Student: The target is a DUF3127 domain-containing protein from Bacteroidales, possibly just one domain of it: MEIKGKIIAVLPVRDGIGKTSGNEWKSREFVLETEESRPQSVCLQLMNANIDRYAVETGMTVHVKFDISARQWDNRWFNTLTAWEVTVIKDKEDVQS

The starting antibody Fv has these heavy and light chains: VH: EVKLEESGGGLVQPGGSMKLSCAASGFNFKRTALDWVRQSPEKGLEWVAEIPRRESGGAIHYAESVKGRFTVSRDDSKSSVYLQMNSLRAEDTGIYYCSGQIFLYWGQGTLVTVSA VL: QVVLTQSPGIMSASPGEKVTITCSASSSIRSLYWFQQKPGTSPKLWIYSTEYLASGVPARFRGSGSGTSYSLTISRMEAEDAATYYCQQDSMPAPTFGGGTKLEIK

The predicted pose of the binder on its target:
Amino acid sequence: MEIKGKIIAVLPVRDGIGKTSGNEWKSREFVLETEESRPQSVCLQLMNANIDRYAVETGMTVHVKFDISARQWDNRWFNTLTAWEVTVIKDKEDVQS
Amino acid sequence: EVKLEESGGGLVQPGGSMKLSCAASGFNFKRTALDWVRQSPEKGLEWVAEIPRRESGGAIHYAESVKGRFTVSRDDSKSSVYLQMNSLRAEDTGIYYCSGQIFLYWGQGTLVTVSA
Amino acid sequence: QVVLTQSPGIMSASPGEKVTITCSASSSIRSLYWFQQKPGTSPKLWIYSTEYLASGVPARFRGSGSGTSYSLTISRMEAEDAATYYCQQDSMPAPTFGGGTKLEIK
Repeated sequence: MEIKGKIIAVLPVRDGIGKTSGNEWKSREFVLETEESRPQSVCLQLMNANIDRYAVETGMTVHVKFDISARQWDNRWFNTLTAWEVTVIKDKEDVQS
Repeated sequence: EVKLEESGGGLVQPGGSMKLSCAASGFNFKRTALDWVRQSPEKGLEWVAEIPRRESGGAIHYAESVKGRFTVSRDDSKSSVYLQMNSLRAEDTGIYYCSGQIFLYWGQGTLVTVSA
Repeated sequence: QVVLTQSPGIMSASPGEKVTITCSASSSIRSLYWFQQKPGTSPKLWIYSTEYLASGVPARFRGSGSGTSYSLTISRMEAEDAATYYCQQDSMPAPTFGGGTKLEIK
């Protein structure tokens, strides 16, 4: 799945231990606003090594490829959008051509 | 304007050492991963190494062909990235590019010639 | 690591001809990039995420593919399109590039 938009927020890195795997994990959430006629705010996460590889900063326009998964908690379902590829289209310092 | 400028290339004998520098401007250097990519007529473009942004504490990665011989470092106060090359071989000959933001930004390259 | 094999290594095309350059991966990948390089210059990002044109790239270019088979197509060759084209994949931990395709104008 894929989406294009401007990054409007970048959240602090969080960490933990996977309950099933027992492995350490890190996550950084970021929020982008879509460029469609009716813009939407979408929260995605970068996991582990991808946090270090992909610089995501407020003001960047990016193209993101991601996977969607859901977890059940207390009879509710929560979606997680996990980015696996981020391409910077315009840096935050871009000037009008 | 984004600018990357490599320097430090030249002629070196096999087994020798050389250090390349890359000075950057026009983007948020300290929050950007940097790569070294080399180019030769025989192999074309070949990724060499990637150093992540320092704030995350992530690992530096090397191509297998250079692991143990090359070391990447960065100095965010000078907006510079470096490639220390040791135990150089003829197959290390090529143009060495500094690249930023996952191959979005490229310098002009610096020539390294390893020849007896 | 993933090996990218480009075909052909060199080709020529007349103005207006359709051009197709291929890139085969040694194992399945999720996305492929294309770079254009002209003599005496650095590579430029040309096509990102398999099918999307980088800024300023003419609409006559198209990227496509999935799995192990990818291509760059020019619908109608122009003199300015003569260059060397490299495919690149970004599987962790090691990015790799194809060997390049030199495209010449007749």

Where does it sit?

Tutor: The site spans a helical stretch around D52 and R53, loop residues including E57 and D91, and strands carrying R28, H63, D67, W84, E85 and T87. All structures and outcomes here are computed, not measured. Antibody residues take H: or L: and are numbered sequentially along each chain, while target residues have no prefix. Each round mutates the template, the best design so far.

Student: What does H:R31->F in CDR-H1 do?

Tutor: It is predicted to boost binding and enters the template. Both side chains lie against E57, and the arginine makes no salt bridge there. A flat ring may simply cover that surface better, though the contacts don't settle why.

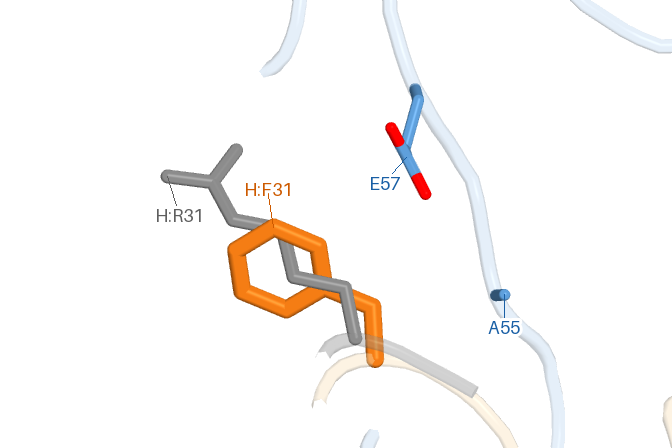
H:R31->F near A55 and E57, with the old side chain gray, the new one orange and target residues blue. Here and below, any dashes link polar atoms that lie close in one sampled model; the description keeps to bonds found in a majority of the models.

Student: And H:P52->F in CDR-H2?

Tutor: The modelled interaction gets weaker. Proline rests on D52. Phenylalanine also reaches R53, but H:E50 stops packing there, and backbone hydrogen bonds from H:R53 to D52 and H:S56 to K26 disappear. The ring probably crowds a loop that needs to lie close.

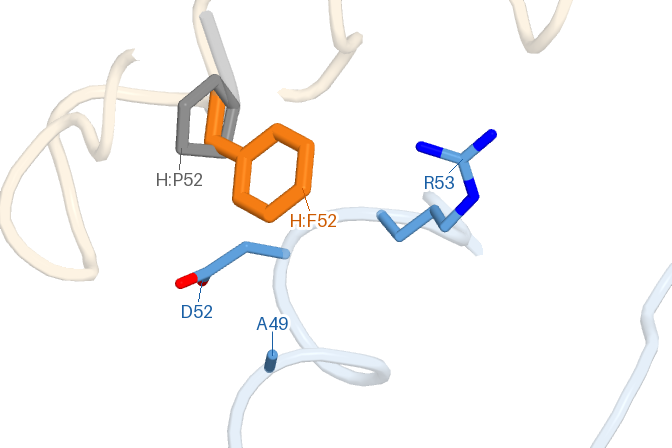
H:P52->F with A49, D52 and R53.

Student: What about H:E55->Q in the same loop?

Tutor: That design is predicted to bind more weakly. Glutamate forms a salt bridge with R28, whereas the similarly sized but neutral glutamine finds no lasting partner. The H:S56 bond to K26 and the L:S31 packing on W84 also go. The charge appears to matter.

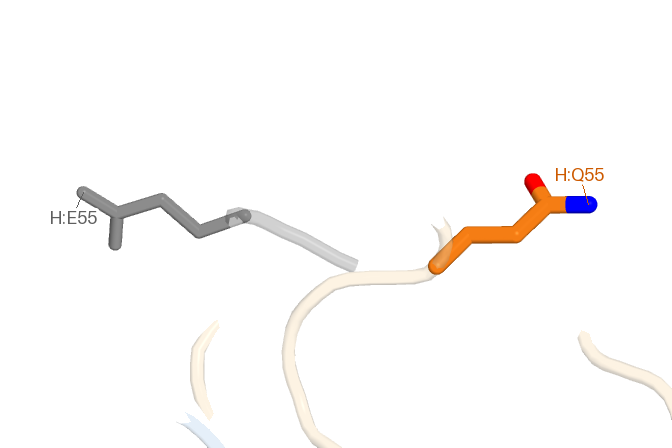
H:E55->Q, with the old binder laid onto the new pose and no target residue near enough to draw.

Student: How does L:R30->P in CDR-L1 fare?

Tutor: It is predicted to diminish binding greatly. Arginine pairs with D67 and lies against W84. Proline lacks that charge and reach, and it constrains the backbone. The mutant cannot be placed reliably, so those explanations remain inferences.

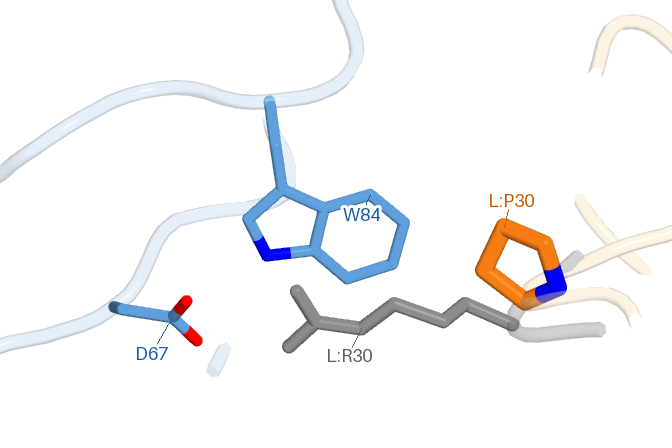
L:R30->P with D67 and W84.

Student: Suppose H:Y105->G in CDR-H3 comes with L:P95->K in CDR-L3?

Tutor: The modelled interaction gets much weaker, and the pose becomes uncertain. Glycine gives up the tyrosine's hydrogen bond to D91. Lysine puts a positive charge where proline only grazes the positive R53. Either could be responsible.

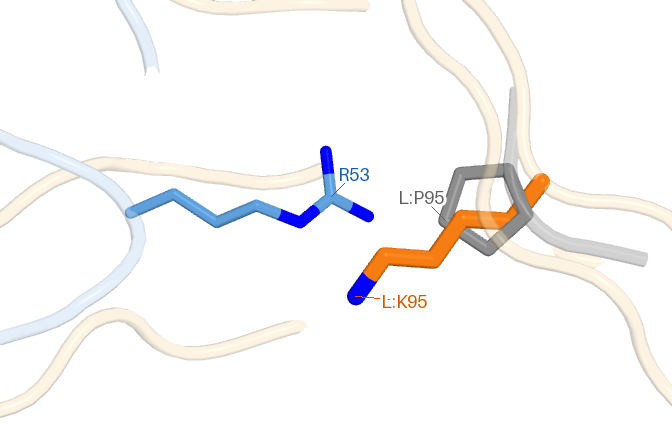
L:P95->K with R53.

Student: What happens with H:S56->T in CDR-H2 plus L:Y48->M in the framework?

Tutor: The pair is predicted to bind more weakly. Threonine keeps the side-chain hydrogen bond to D52 but loses serine's backbone bonds to K26 and D52, and the H:R53 backbone lets go of D52. Methionine touches only T87, where tyrosine covers H63, T87 and I89. This round cannot separate their effects.

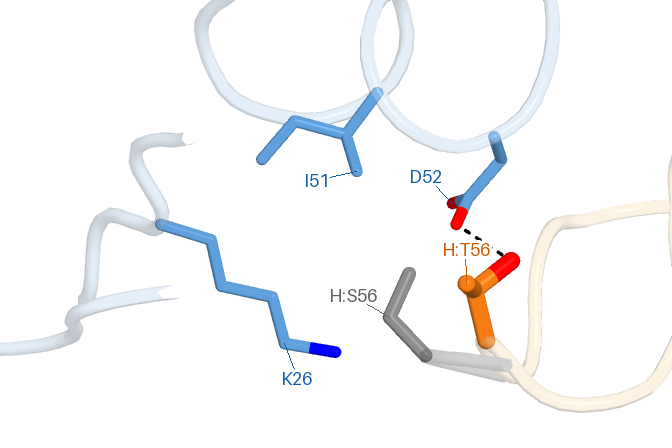
H:S56->T with K26, I51 and D52.

Student: And H:I102->K in CDR-H3?

Tutor: It is predicted to diminish binding. Lysine packs against R53 and Y54 as isoleucine does, but brings its charge close to that of R53. Repulsion could explain why H:E50 loses its packing on R53 and H:R53 its hold on D52.

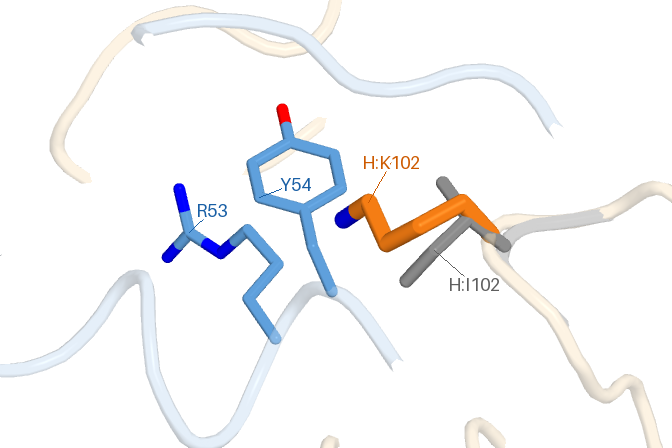
H:I102->K with R53 and Y54.

Student: What comes of H:T32->F in CDR-H1?

Tutor: The modelled interaction gets weaker. Threonine just brushes A55, while phenylalanine packs against A55 and M60, and H:R53 gains a salt bridge to E57. However, H:N28 leaves E57 for K92, and the H:R53 backbone bond to D52 breaks. The added bulk seems to displace more useful contacts.

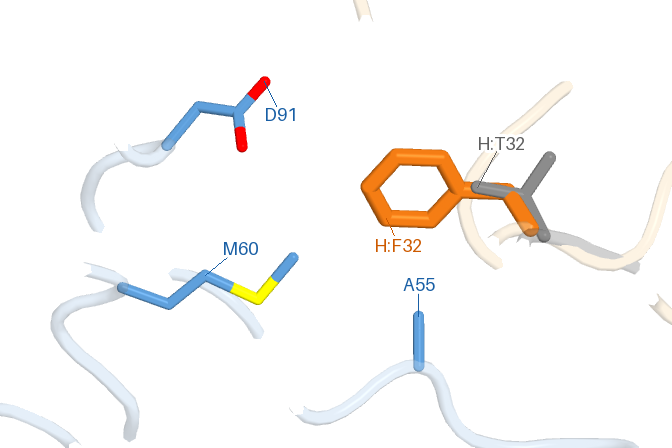
H:T32->F with A55, M60 and D91.

Student: How about L:Y48->D in the framework?

Tutor: It is predicted to bind far more weakly, with no dependable pose. A short, charged aspartate is unlikely to replace the ring's broad contact with H63, T87 and I89. Even a framework residue can be part of the interface.

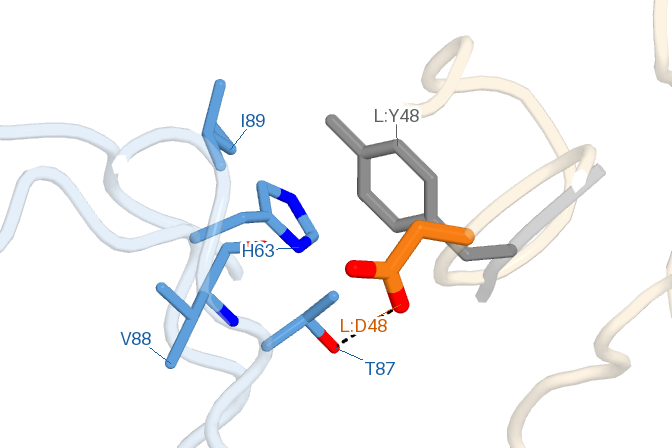
L:Y48->D with H63, T87, V88 and I89.

Student: What do H:G58->S in CDR-H2 and H:Q101->R in CDR-H3 do together?

Tutor: They are predicted to boost binding, and both join the template. Serine keeps glycine's backbone bond to D52, adds a side-chain bond to it, and packs against A49 and D52. Arginine keeps glutamine's contact with V88 and forms salt bridges with E57 and D91. Both suit these acidic partners, so neither gets sole credit.

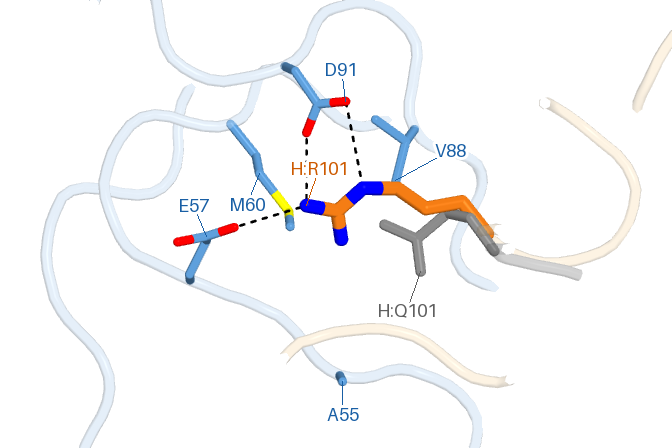
H:Q101->R with A55, E57, M60, V88 and D91.

Student: What does H:P52->F do on this template?

Tutor: The modelled interaction gets much weaker. The ring again extends from D52 to R53, while H:A33 and H:E50 lose their packing on R53 and the H:R53 backbone bond to D52 goes. Crowding remains the likely cause.

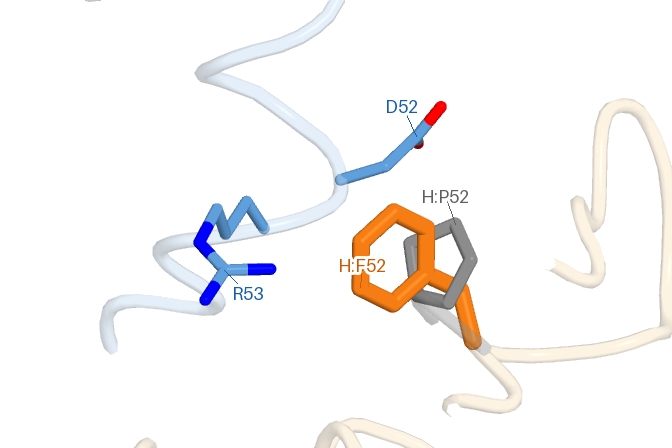
H:P52->F with D52 and R53.

Student: And H:R53->S in CDR-H2 with L:M92->I in CDR-L3?

Tutor: That combination is predicted to diminish binding sharply. Serine hydrogen-bonds to D52 but lacks arginine's packing on D52 and A55. Isoleucine fails to maintain methionine's contact with the target's R53, and H:F31 comes off E57. Both shorter side chains give up packing, and either may contribute.

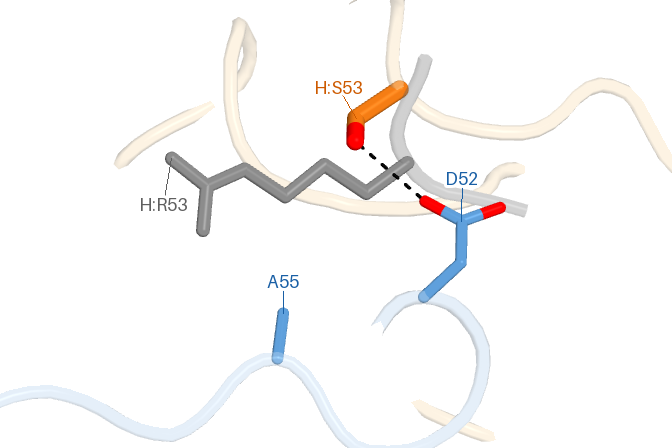
H:R53->S with D52 and A55.

Student: What about H:E55->S in CDR-H2 with L:S49->Y in CDR-L2?

Tutor: The design is predicted to bind more weakly. Tyrosine replaces serine's hydrogen bond to E85 with packing across H63, K65, E85 and T87, plus new hydrogen bonds. H:S55 bonds to D52 but forfeits the R28 salt bridge, and neighbouring backbone bonds to K26 and D52 vanish. That echoes H:E55->Q, although the tyrosine's own effect is unknown.

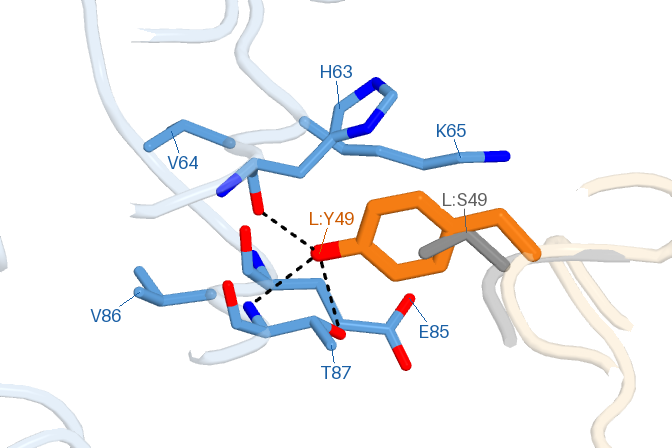
L:S49->Y with H63, V64, K65, E85, V86 and T87.

Student: How does H:S56->T fare by itself?

Tutor: It is predicted to bind more tightly and is carried forward. Threonine retains serine's side-chain and backbone bonds to D52. It loses the backbone bond to K26 but packs against V13, K26 and D52, plausibly helped by its extra methyl. This casts suspicion on L:Y48->M in the earlier pair, though the template has changed since.

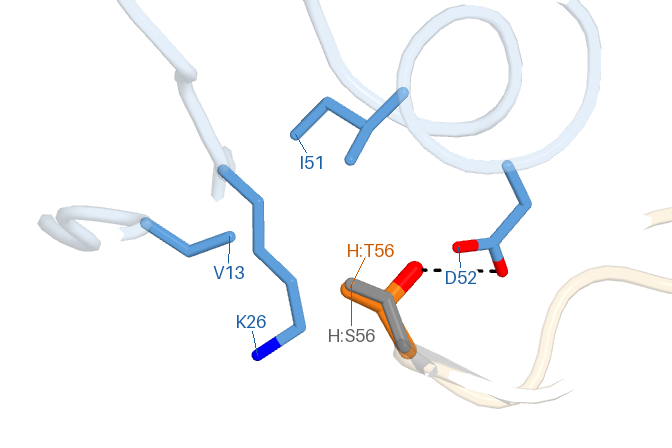
H:S56->T with V13, K26, I51 and D52.

Student: And H:R53->K?

Tutor: The modelled interaction gets much weaker. Lysine still sits near the like-charged R28 and touches D52, but the backbone bond to D52 and the packing on A55 are lost. H:F31, H:T56 and H:S58 lose contact with E57, V13 and A49, respectively. Arginine's shape seems to seat the loop in a way that charge alone cannot.

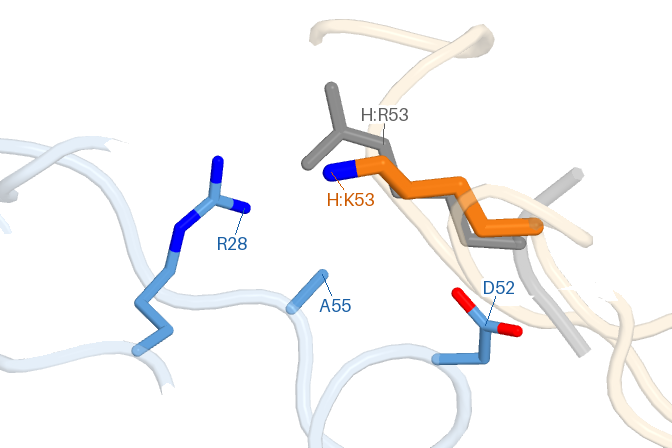
H:R53->K with R28, D52 and A55.

Student: What happens when H:P52->F accompanies H:I102->L?

Tutor: The pair is predicted to diminish binding greatly. Leucine preserves isoleucine's packing on R53 and Y54. Phenylalanine again reaches R53, while H:R53 loses its grip on D52 and H:F31 leaves E57. Given its earlier results alone, phenylalanine is the likelier cause, and leucine remains unjudged.

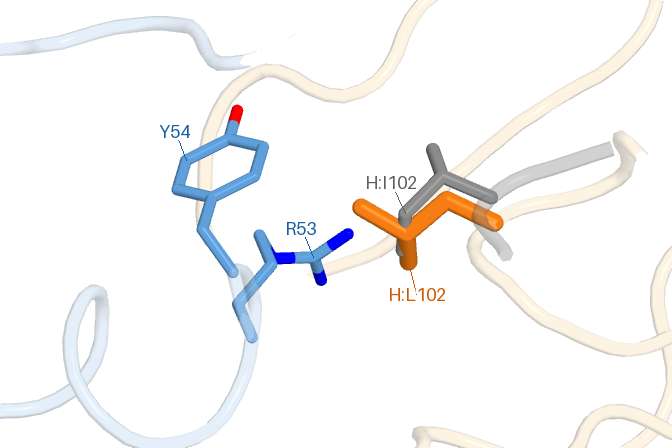
H:I102->L with R53 and Y54.

Student: Which design comes out best overall?

Tutor: The one carrying H:R31->F, H:S56->T, H:G58->S and H:Q101->R. It is predicted to bind far more tightly than the start, with a confidently modelled interface: VH: EVKLEESGGGLVQPGGSMKLSCAASGFNFKFTALDWVRQSPEKGLEWVAEIPRRETGSAIHYAESVKGRFTVSRDDSKSSVYLQMNSLRAEDTGIYYCSGRIFLYWGQGTLVTVSA VL: QVVLTQSPGIMSASPGEKVTITCSASSSIRSLYWFQQKPGTSPKLWIYSTEYLASGVPARFRGSGSGTSYSLTISRMEAEDAATYYCQQDSMPAPTFGGGTKLEIK

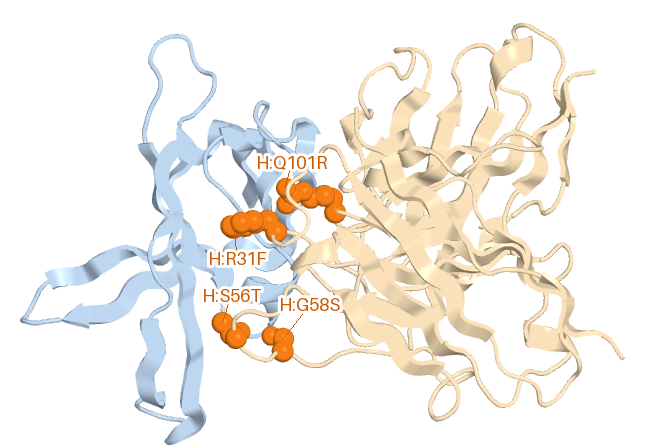
The final complex, with the target pale blue, the binder pale orange and side chains that differ from the start as orange spheres.

Student: So what does this target want from a binder?

Tutor: The predictions favor a CDR-H2 fitted closely around D52, with compact H:P52, arginine at H:53 and small hydroxyl side chains at H:56 and H:58. They favor complementary charges, with H:E55 facing R28, L:R30 facing D67, and H:R101 between E57 and D91, though that arginine and H:S58 are only tested together. The target's R53 sits best among the acidic H:E50 and L:D90 and the nonpolar H:I102 and L:M92. Aromatic rings suit H:31 against E57 and L:48 over H63, T87 and I89.

They disfavor bulky rings at H:32 and H:52, positive charge at H:102, lysine at H:53, proline at L:30, aspartate at L:48 and a neutral H:55. Added contacts tend not to pay when they loosen the backbone's hold on D52.